Mutating a minibinder against a Uma2 family endonuclease

The target is a Uma2 family endonuclease from a Deltaproteobacteria bacterium.

Target sequence: MTSPAGDPVNVPPGLYVPTADGRIVMSGLDWAGYQSLLALRGERSRPRLAYLDGAVELMSPSYGHETTGYHIGQVLVFYCLEVGIEISGHKSWTLNKQDDEAGAEPDECFIFGDHERSEHGWPDLVIEVSWTRGGIDKLEIYRRLGIPEVWFWEADALRVYVLRGGAYELQAQSQWVPDLDLPWLLGLTKLPTLNAIRDAVRVKLAR

Starting binder: NSIKEEIQRFEDVIKYLDKQIDDSEDPDVVFLLSLEPLILKLLLKRAKKSDDDEEKRKILKQMEDVQQFFYNLIEEVR

Predicted complex (target, then binder):
């Protein structure tokens, strides 16, 4: 919790956790303006930038936002390793195309199969965490960029969007990991350690 | 405050931020603060060009939100 003046609240010893994302959306910026902001931000992780049709979003993710995205990605990776699905994880990727007037920096990105990483440029799966409502339409950004599948987390639920015929269709299961039980995956993101998550994945799959 | 007074205030804020960037001893703060005056300059240019007082007020409010965003971000980095 923060005050309007920006002073942090006094948090009990051992835990300081920002509870909401910082977010600003501006309109009236062209592609060059968006590129200038990316250049000034440089290699730092914050603020994250997104762009769609002259609107720029700056976002500073909360601890809960980042932790949620990270844990979803870790359960996915452990599952893929245990069932033998080839997966490559990528750190935050700035995905943008000027001709599409769109760009974003997703929470997590993955490539499936035996792909040559440096030569493809685009992930097969993007994971987005909507921890605090608002912001520009990330799903439209990814549609224009041709991302085959997007997982959207919101309100402790995970929606899977698959790109078909130029539009996203909500699906009950992933095309990449069709046997993965997504409610089960979300349950595992609540476990306290990566070892606990790995062990839970192994227990599930031994049955 | 009137729209004219708020525009002048943000012109002064931008000048002050540009000067503060040169004088700061915290490179992480200086780096993040470089974004704020750029964004404020872009928004202020739009506010000055508008003929619609409602639009000007919306832009000026957005500029206040930009100030708060960077204030909070800098506090989180420290």
């Amino acid at each position: 919790m923060t005050s309007p003046a920006g002073d942090p609240v006094n948090v009990p010893p051992g835990l300081y956790v920002p509870t909401a994302d910082g977010r600003i959306v501006m309109s009236g910026l062209d592609w060059a303006g968006y590129q200038s902001l990316l250049a000034l931000r440089g290699e730092r992780s914050r603020p994250r930038l997104a762009y769609l049709d002259g609107a720029v979003e700056l976002m500073s993710p909360s601890y809960g936002h980042e932790t949620t995205g990270y844990h979803i990605g870790q359960v996915l990776v452990f599952y893929c390793l245990e069932v033998g699905i080839e997966i490559s994880g990528h750190k935050s990727w700035t995905l943008n195309k000027q001709d599409d007037e769109a760009g974003a920096e997703p929470d997590e990105c993955f490539i499936f199969g035996d792909h040559e990483r440096s030569e493809h440029g685009w992930p097969d799966l993007v994971i987005e965490v909507s921890w605090t409502r608002g912001g520009i339409d990330k799903l439209e950004i990814y549609r224009r960029l041709g991302i085959p599948e997007v997982w959207f987390w919101e309100a402790d639920a995970l929606r899977v969007y698959v790109l078909r015929g130029g539009a996203y269709e909500l699906q009950a299961q992933s095309q990449w990991v069709p046997d993965l039980d997504l409610p089960w995956l979300l349950g595992l993101t609540k476990l306290p350690t990566l070892n606990a998550i790995r062990d839970a994945v192994r227990v599930k799959l031994a049955r | 405050n009137s729209i004219k007074e708020e525009i002048q205030r943000f012109e002064d804020v931008i000048k002050y931020l540009d000067k503060q960037i040169d004088d700061s001893e915290d490179p992480d703060v200086v780096f993040l603060l470089s974004l704020e005056p750029l964004i404020l300059k872009l928004l202020l240019k739009r506010a000055k060009k508008s003929d619609d007082d409602e639009e000007k007020r919306k832009i000026l409010k957005q500029m206040e939100d930009v100030q708060q965003f960077f204030y909070n971000l800098i506090e989180e980095v420290r």

All structures and binding effects here are computed predictions, and none is an experimental measurement.

Step 1. The starting binder is the first incumbent, the design to beat. What does L43M/F69L, in its second and third helices, do?

Prediction: Computed binding goes down, and no reliable bound arrangement emerges. Binder Leu43 had rested on target Met26, and binder Phe69 against target Gly22, Arg23, Ile24, Pro47, Leu58, Met59 and Ser60. Leucine may be too small to replace that broad ring, but the two mutations cannot be judged separately.

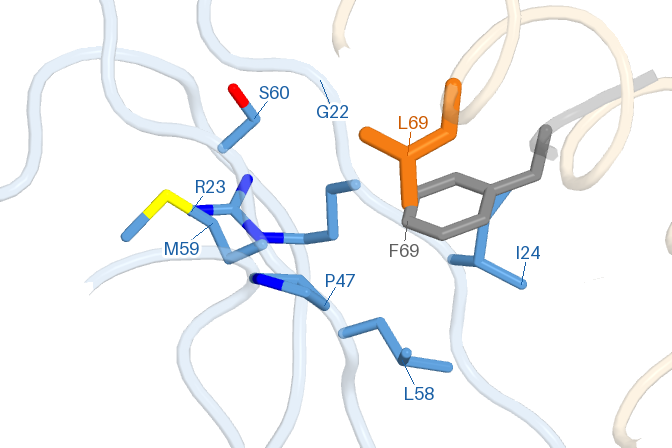
F69L beside target Gly22 to Ile24, Pro47 and Leu58 to Ser60, with the old side chain gray, the new one orange and target residues blue. In every panel, a dashed line is a polar contact in that particular model; the text follows the consensus of the predictions, so the two can differ.

Step 2. How does Q68I, in the third helix, compare?

Prediction: Computed binding is about the same, so the incumbent stays. Binder Gln68 has no lasting partner, and isoleucine only grazes target Val11. The binder shifts, bringing its Asn72 onto target Tyr16 and taking its Asp65 off target Ile24, perhaps an even trade.

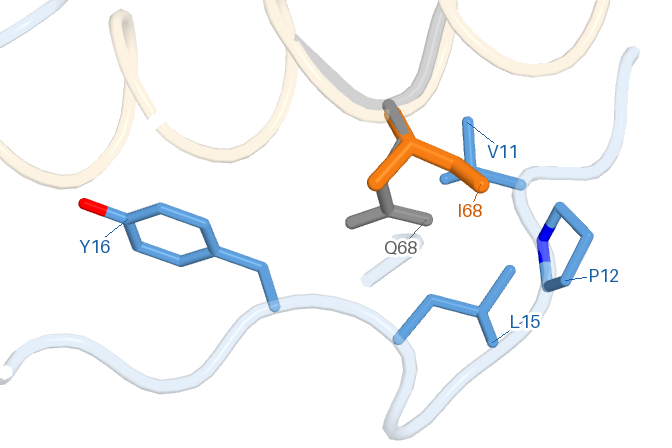
Q68I near target Val11, Pro12, Leu15 and Tyr16, with the old binder overlaid on the new pose.

Step 3. What if Q68R puts a positive charge there?

Prediction: It performs much like the incumbent in silico and is not kept. Arginine, like glutamine, finds no steady partner. The backbone of binder Pro27 gains a hydrogen bond to target Arg44, while binder Leu43 and Asp65 leave target Met26 and Ile24, respectively.

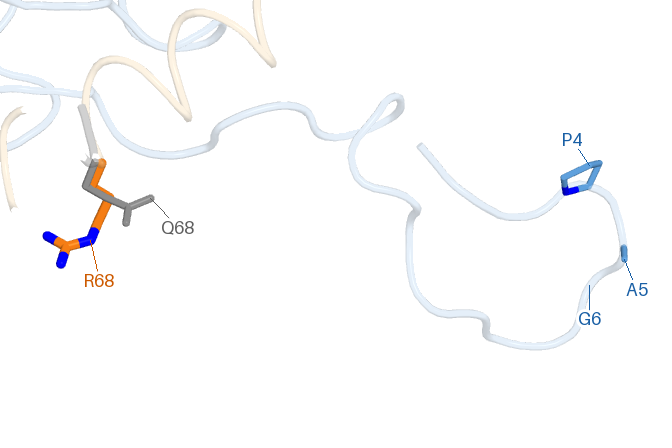
Q68R with target Pro4, Ala5 and Gly6.

Step 4. What follows from I39Y, in the second helix?

Prediction: The mutant is predicted to bind worse. Binder Ile39 had nestled among target Met26, Leu37 and Leu58, whereas the tyrosine version cannot be placed with confidence. A large ring with a polar tip may not fit this hydrophobic patch.

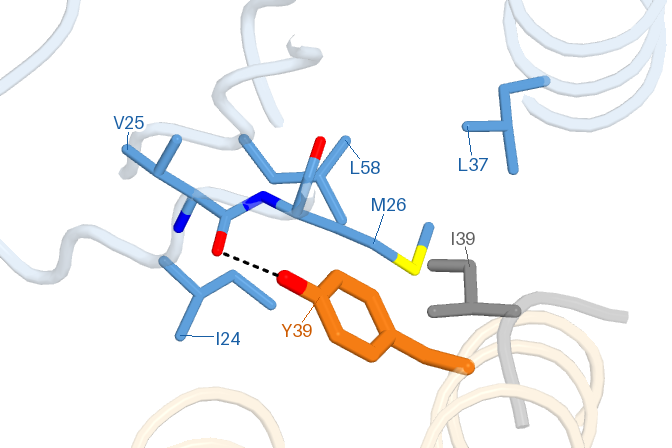
I39Y with target Ile24, Val25, Met26, Leu37 and Leu58.

Step 5. Does D65E, lengthening an acidic side chain in the third helix, matter?

Prediction: Computed binding hardly moves, and aspartate stays. Binder Asp65 lies against target Ile24, which glutamate only brushes in a shifted pose. That hydrocarbon side chain offers neither acid a charged partner.

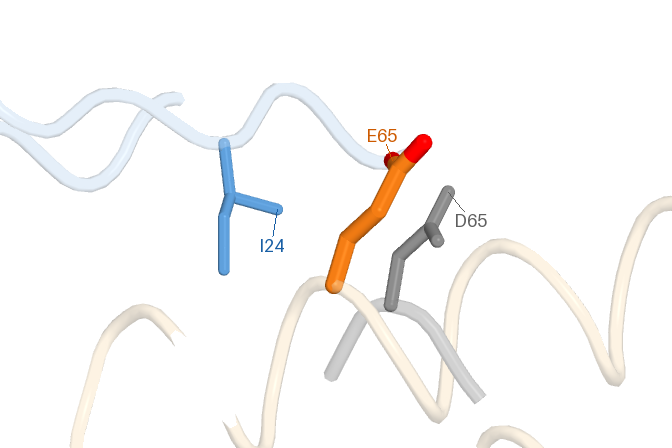
D65E beside target Ile24.

Step 6. What does L35M do in the second helix?

Prediction: It is predicted to boost binding, and this design becomes the incumbent. Binder Leu35 touched target Leu40 and Pro47. Methionine keeps both and adds target Leu37 and Arg41. Its longer, flexible chain plausibly follows this largely nonpolar surface better, although added contact need not be the whole reason.

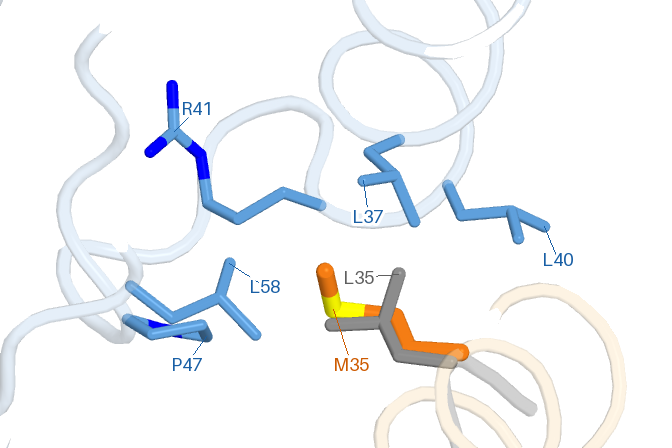
L35M among target Leu37, Leu40, Arg41, Pro47 and Leu58.

Step 7. With L35M carried forward, how does D65F fare?

Prediction: It is level with the incumbent in silico and is set aside. Binder Asp65 now only skims target Ile24, and phenylalanine makes no lasting contact, though binder Asn72 picks up target Tyr16. Position 65 seems too peripheral for a hydrophobic ring to help.

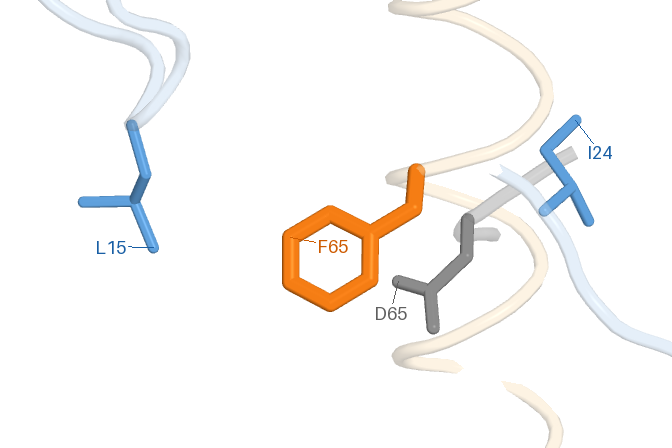
D65F near target Leu15 and Ile24.

Step 8. What happens when I39S/R46A shrinks two side chains in the second helix?

Prediction: The design is predicted to bind far more tightly and becomes the incumbent. Binder Ile39 touched target Met26 and Leu37, and serine keeps only Met26. Binder Ala46 still meets target Gly28 but lacks the arginine's hydrogen bond to the backbone of target Ser27. Meanwhile, binder Leu42 settles onto target Gly33 and Leu37.

Both mutated positions lose contacts, so the benefit may be indirect: smaller side chains could let the helix seat better and bring its Leu42 into play. Neither mutation is tested alone, so the credit belongs to the pair.

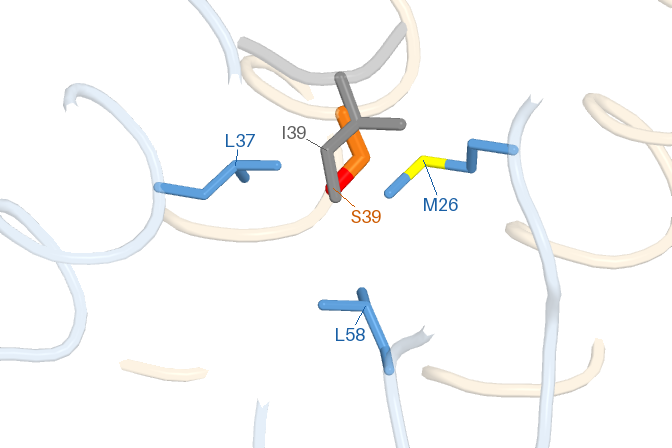
I39S with target Met26, Leu37 and Leu58.

Step 9. On this triple mutant, what is the effect of M35I?

Prediction: Computed binding is essentially unchanged, and methionine stays. Isoleucine keeps binder Met35's contacts with target Leu40, Arg41 and Pro47 but misses Leu37, which suggests that this particular contact is dispensable here.

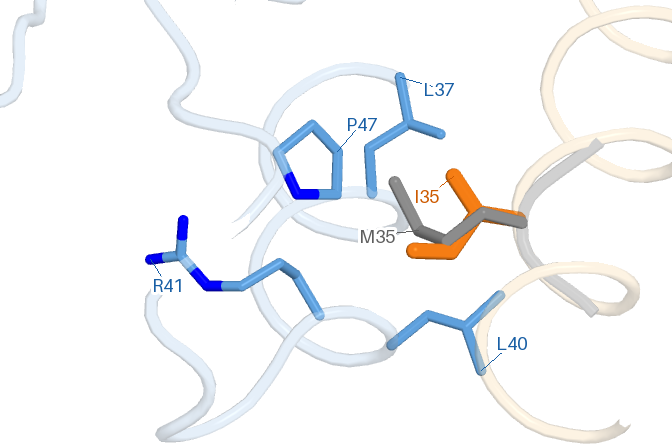
M35I near target Leu37, Leu40, Arg41 and Pro47, with the old binder superposed on the new pose.

Step 10. What does F69Q, trading a ring for an amide in the third helix, do?

Prediction: The mutant is predicted to bind far more weakly. Binder Phe69 spanned target Gly22 to Ile24, Pro47 and Leu58 to Ser60. Of these, glutamine keeps only Ile24, and the binder adopts a different pose. A new hydrogen bond from the glutamine to the backbone of target Val25 apparently cannot repay the lost packing. Together with step 1, this suggests that the site favors a large, flat, nonpolar group.

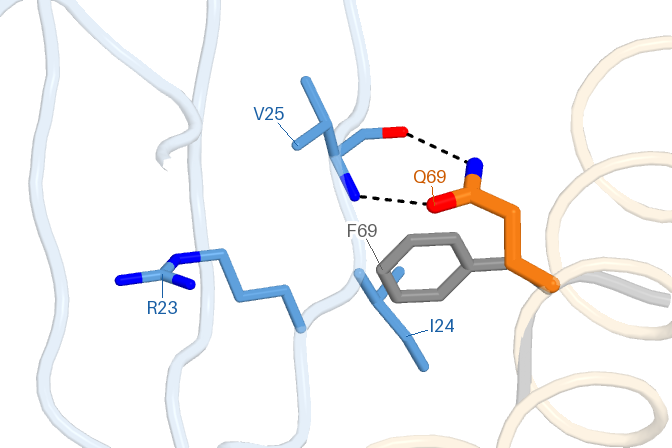
F69Q with target Arg23, Ile24 and Val25, the old binder overlaid on the new pose.

Step 11. How does the much bulkier M35W compare?

Prediction: It roughly ties the incumbent in silico and is not adopted. Tryptophan keeps the methionine's partners and adds target Leu58. However, binder Gln62 loses its hydrogen bond to the backbone of target Val25, and binder Phe69 leaves target Pro47 and Met59. The local gain may be cancelled by these losses along the third helix.

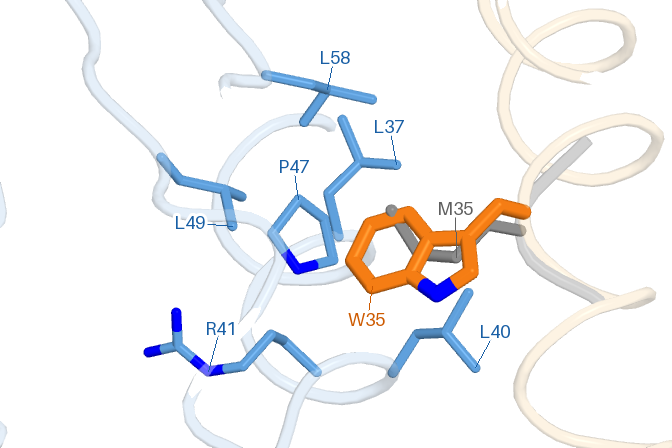
M35W among target Leu37, Leu40, Arg41, Pro47, Leu49 and Leu58, with the old binder aligned to the new pose.

Step 12. What comes of V66A, in the third helix?

Prediction: Computed binding holds about steady, so valine remains. Binder Val66 sits against target Ile24 and Met26, while alanine scarcely reaches Ile24. Binder Glu76 gains a hydrogen bond to target Ser60, and binder Met35 loses target Leu37. Either the valine contributes little or the new bond compensates.

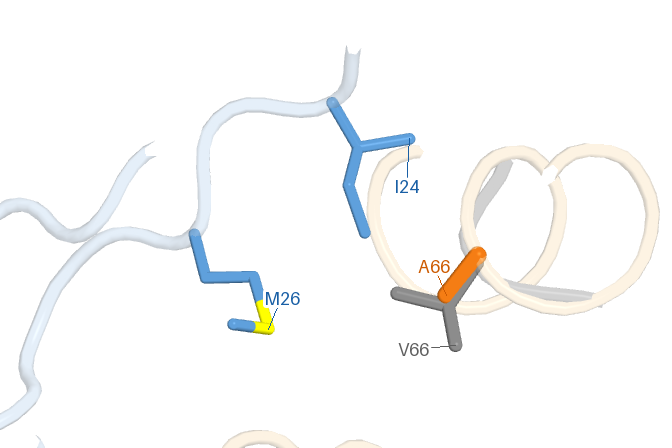
V66A beside target Ile24 and Met26.

Step 13. What about M63Q, a turn earlier in that helix?

Prediction: It outperforms the incumbent in silico and replaces it. Neither methionine nor glutamine steadily touches the target. Binder Leu73 gains target Pro47, while binder Met35, Leu42 and Ala46 lose target Arg41, Leu29 and Gly28, respectively. These contacts do not explain the improvement.

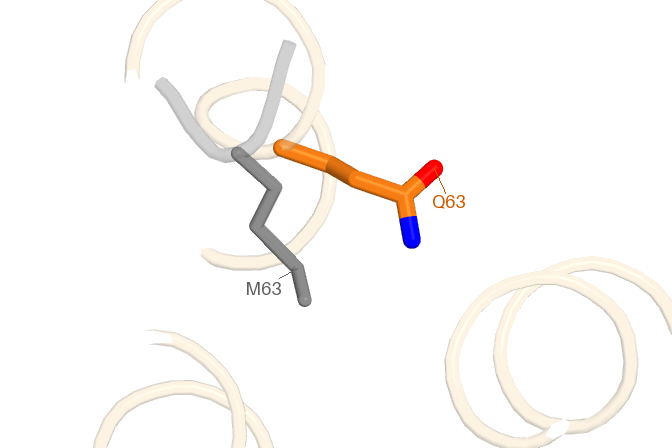
M63Q, with no target residue near enough to draw.

Step 14. With M63Q retained, what does P27E do early in the second helix?

Prediction: No real change in binding is predicted, and proline stays. Both residues only graze target Arg44, so the added negative charge yields no salt bridge. Binder Ala46 regains target Gly28, while binder Leu73 loses target Ser60.

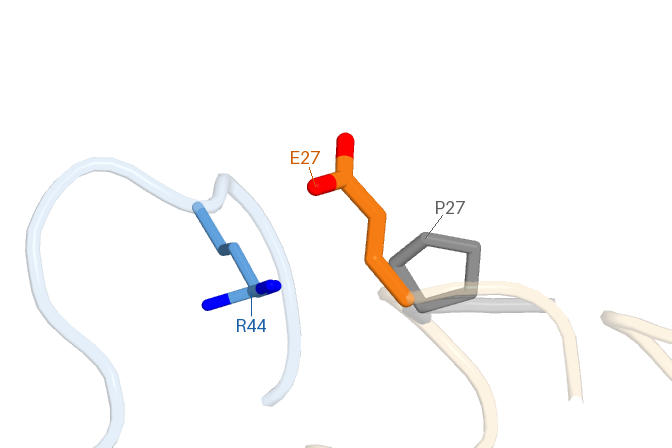
P27E near target Arg44.

Step 15. How does M35F fare in the second helix?

Prediction: It is predicted to diminish binding. Phenylalanine keeps the methionine's contacts with target Leu37, Leu40 and Pro47 and adds Arg41 and Leu58, but binder Leu73 comes off target Pro47 and Ser60. The rigid ring may disturb its neighbors' packing. Size alone is an unlikely cause, since tryptophan was tolerated, albeit before M63Q.

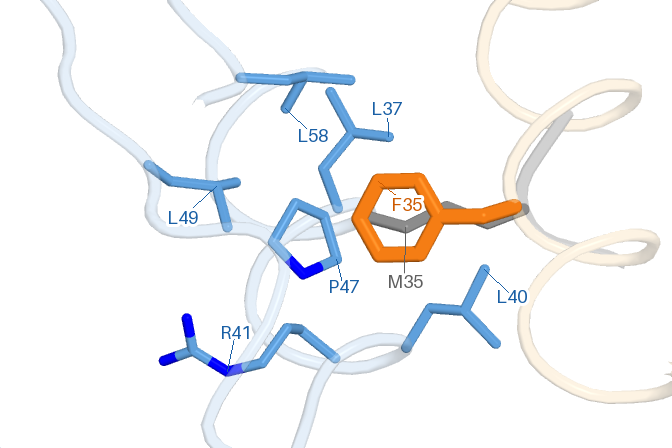
M35F among target Leu37, Leu40, Arg41, Pro47, Leu49 and Leu58.

The best design overall is the incumbent from step 13, L35M/I39S/R46A/M63Q. It is predicted to bind far better than the start, with a confidently modelled interface.

Final binder: NSIKEEIQRFEDVIKYLDKQIDDSEDPDVVFLLSMEPLSLKLLLKAAKKSDDDEEKRKILKQQEDVQQFFYNLIEEVR

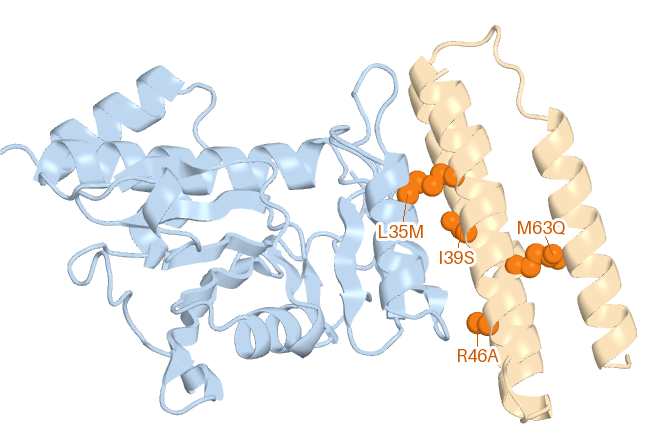
The whole final complex, with the target pale blue, the binder pale orange and side chains that differ from the start as orange spheres.

The predictions favor a mostly hydrophobic face formed by the binder's second and third helices. Its clearest requirement is Phe69, which covers target Gly22 to Ile24, Pro47 and Leu58, with binder Phe70 and Leu73 alongside. Binder Phe31, Met35, Leu38 and Leu42 cover the target helix bearing Leu37 and Leu40. At binder position 35, flexible methionine is preferred to leucine or phenylalanine, with isoleucine and tryptophan comparable to it.

The predictions also favor the small binder pair Ser39 and Ala46, and glutamine at 63, outside the contact surface. Around the nonpolar center, binder Asp28 and Glu76 form salt bridges with target Arg44 and Arg46, respectively, and binder Gln62 hydrogen bonds to the backbone of target Ser27, though none of these binder residues is tested by mutation. The substitutions tried at binder positions 27, 65, 66 and 68 offer no predicted gain. The things to avoid are tyrosine at 39, a smaller or polar replacement for Phe69, and extra contact at one position that costs packing elsewhere.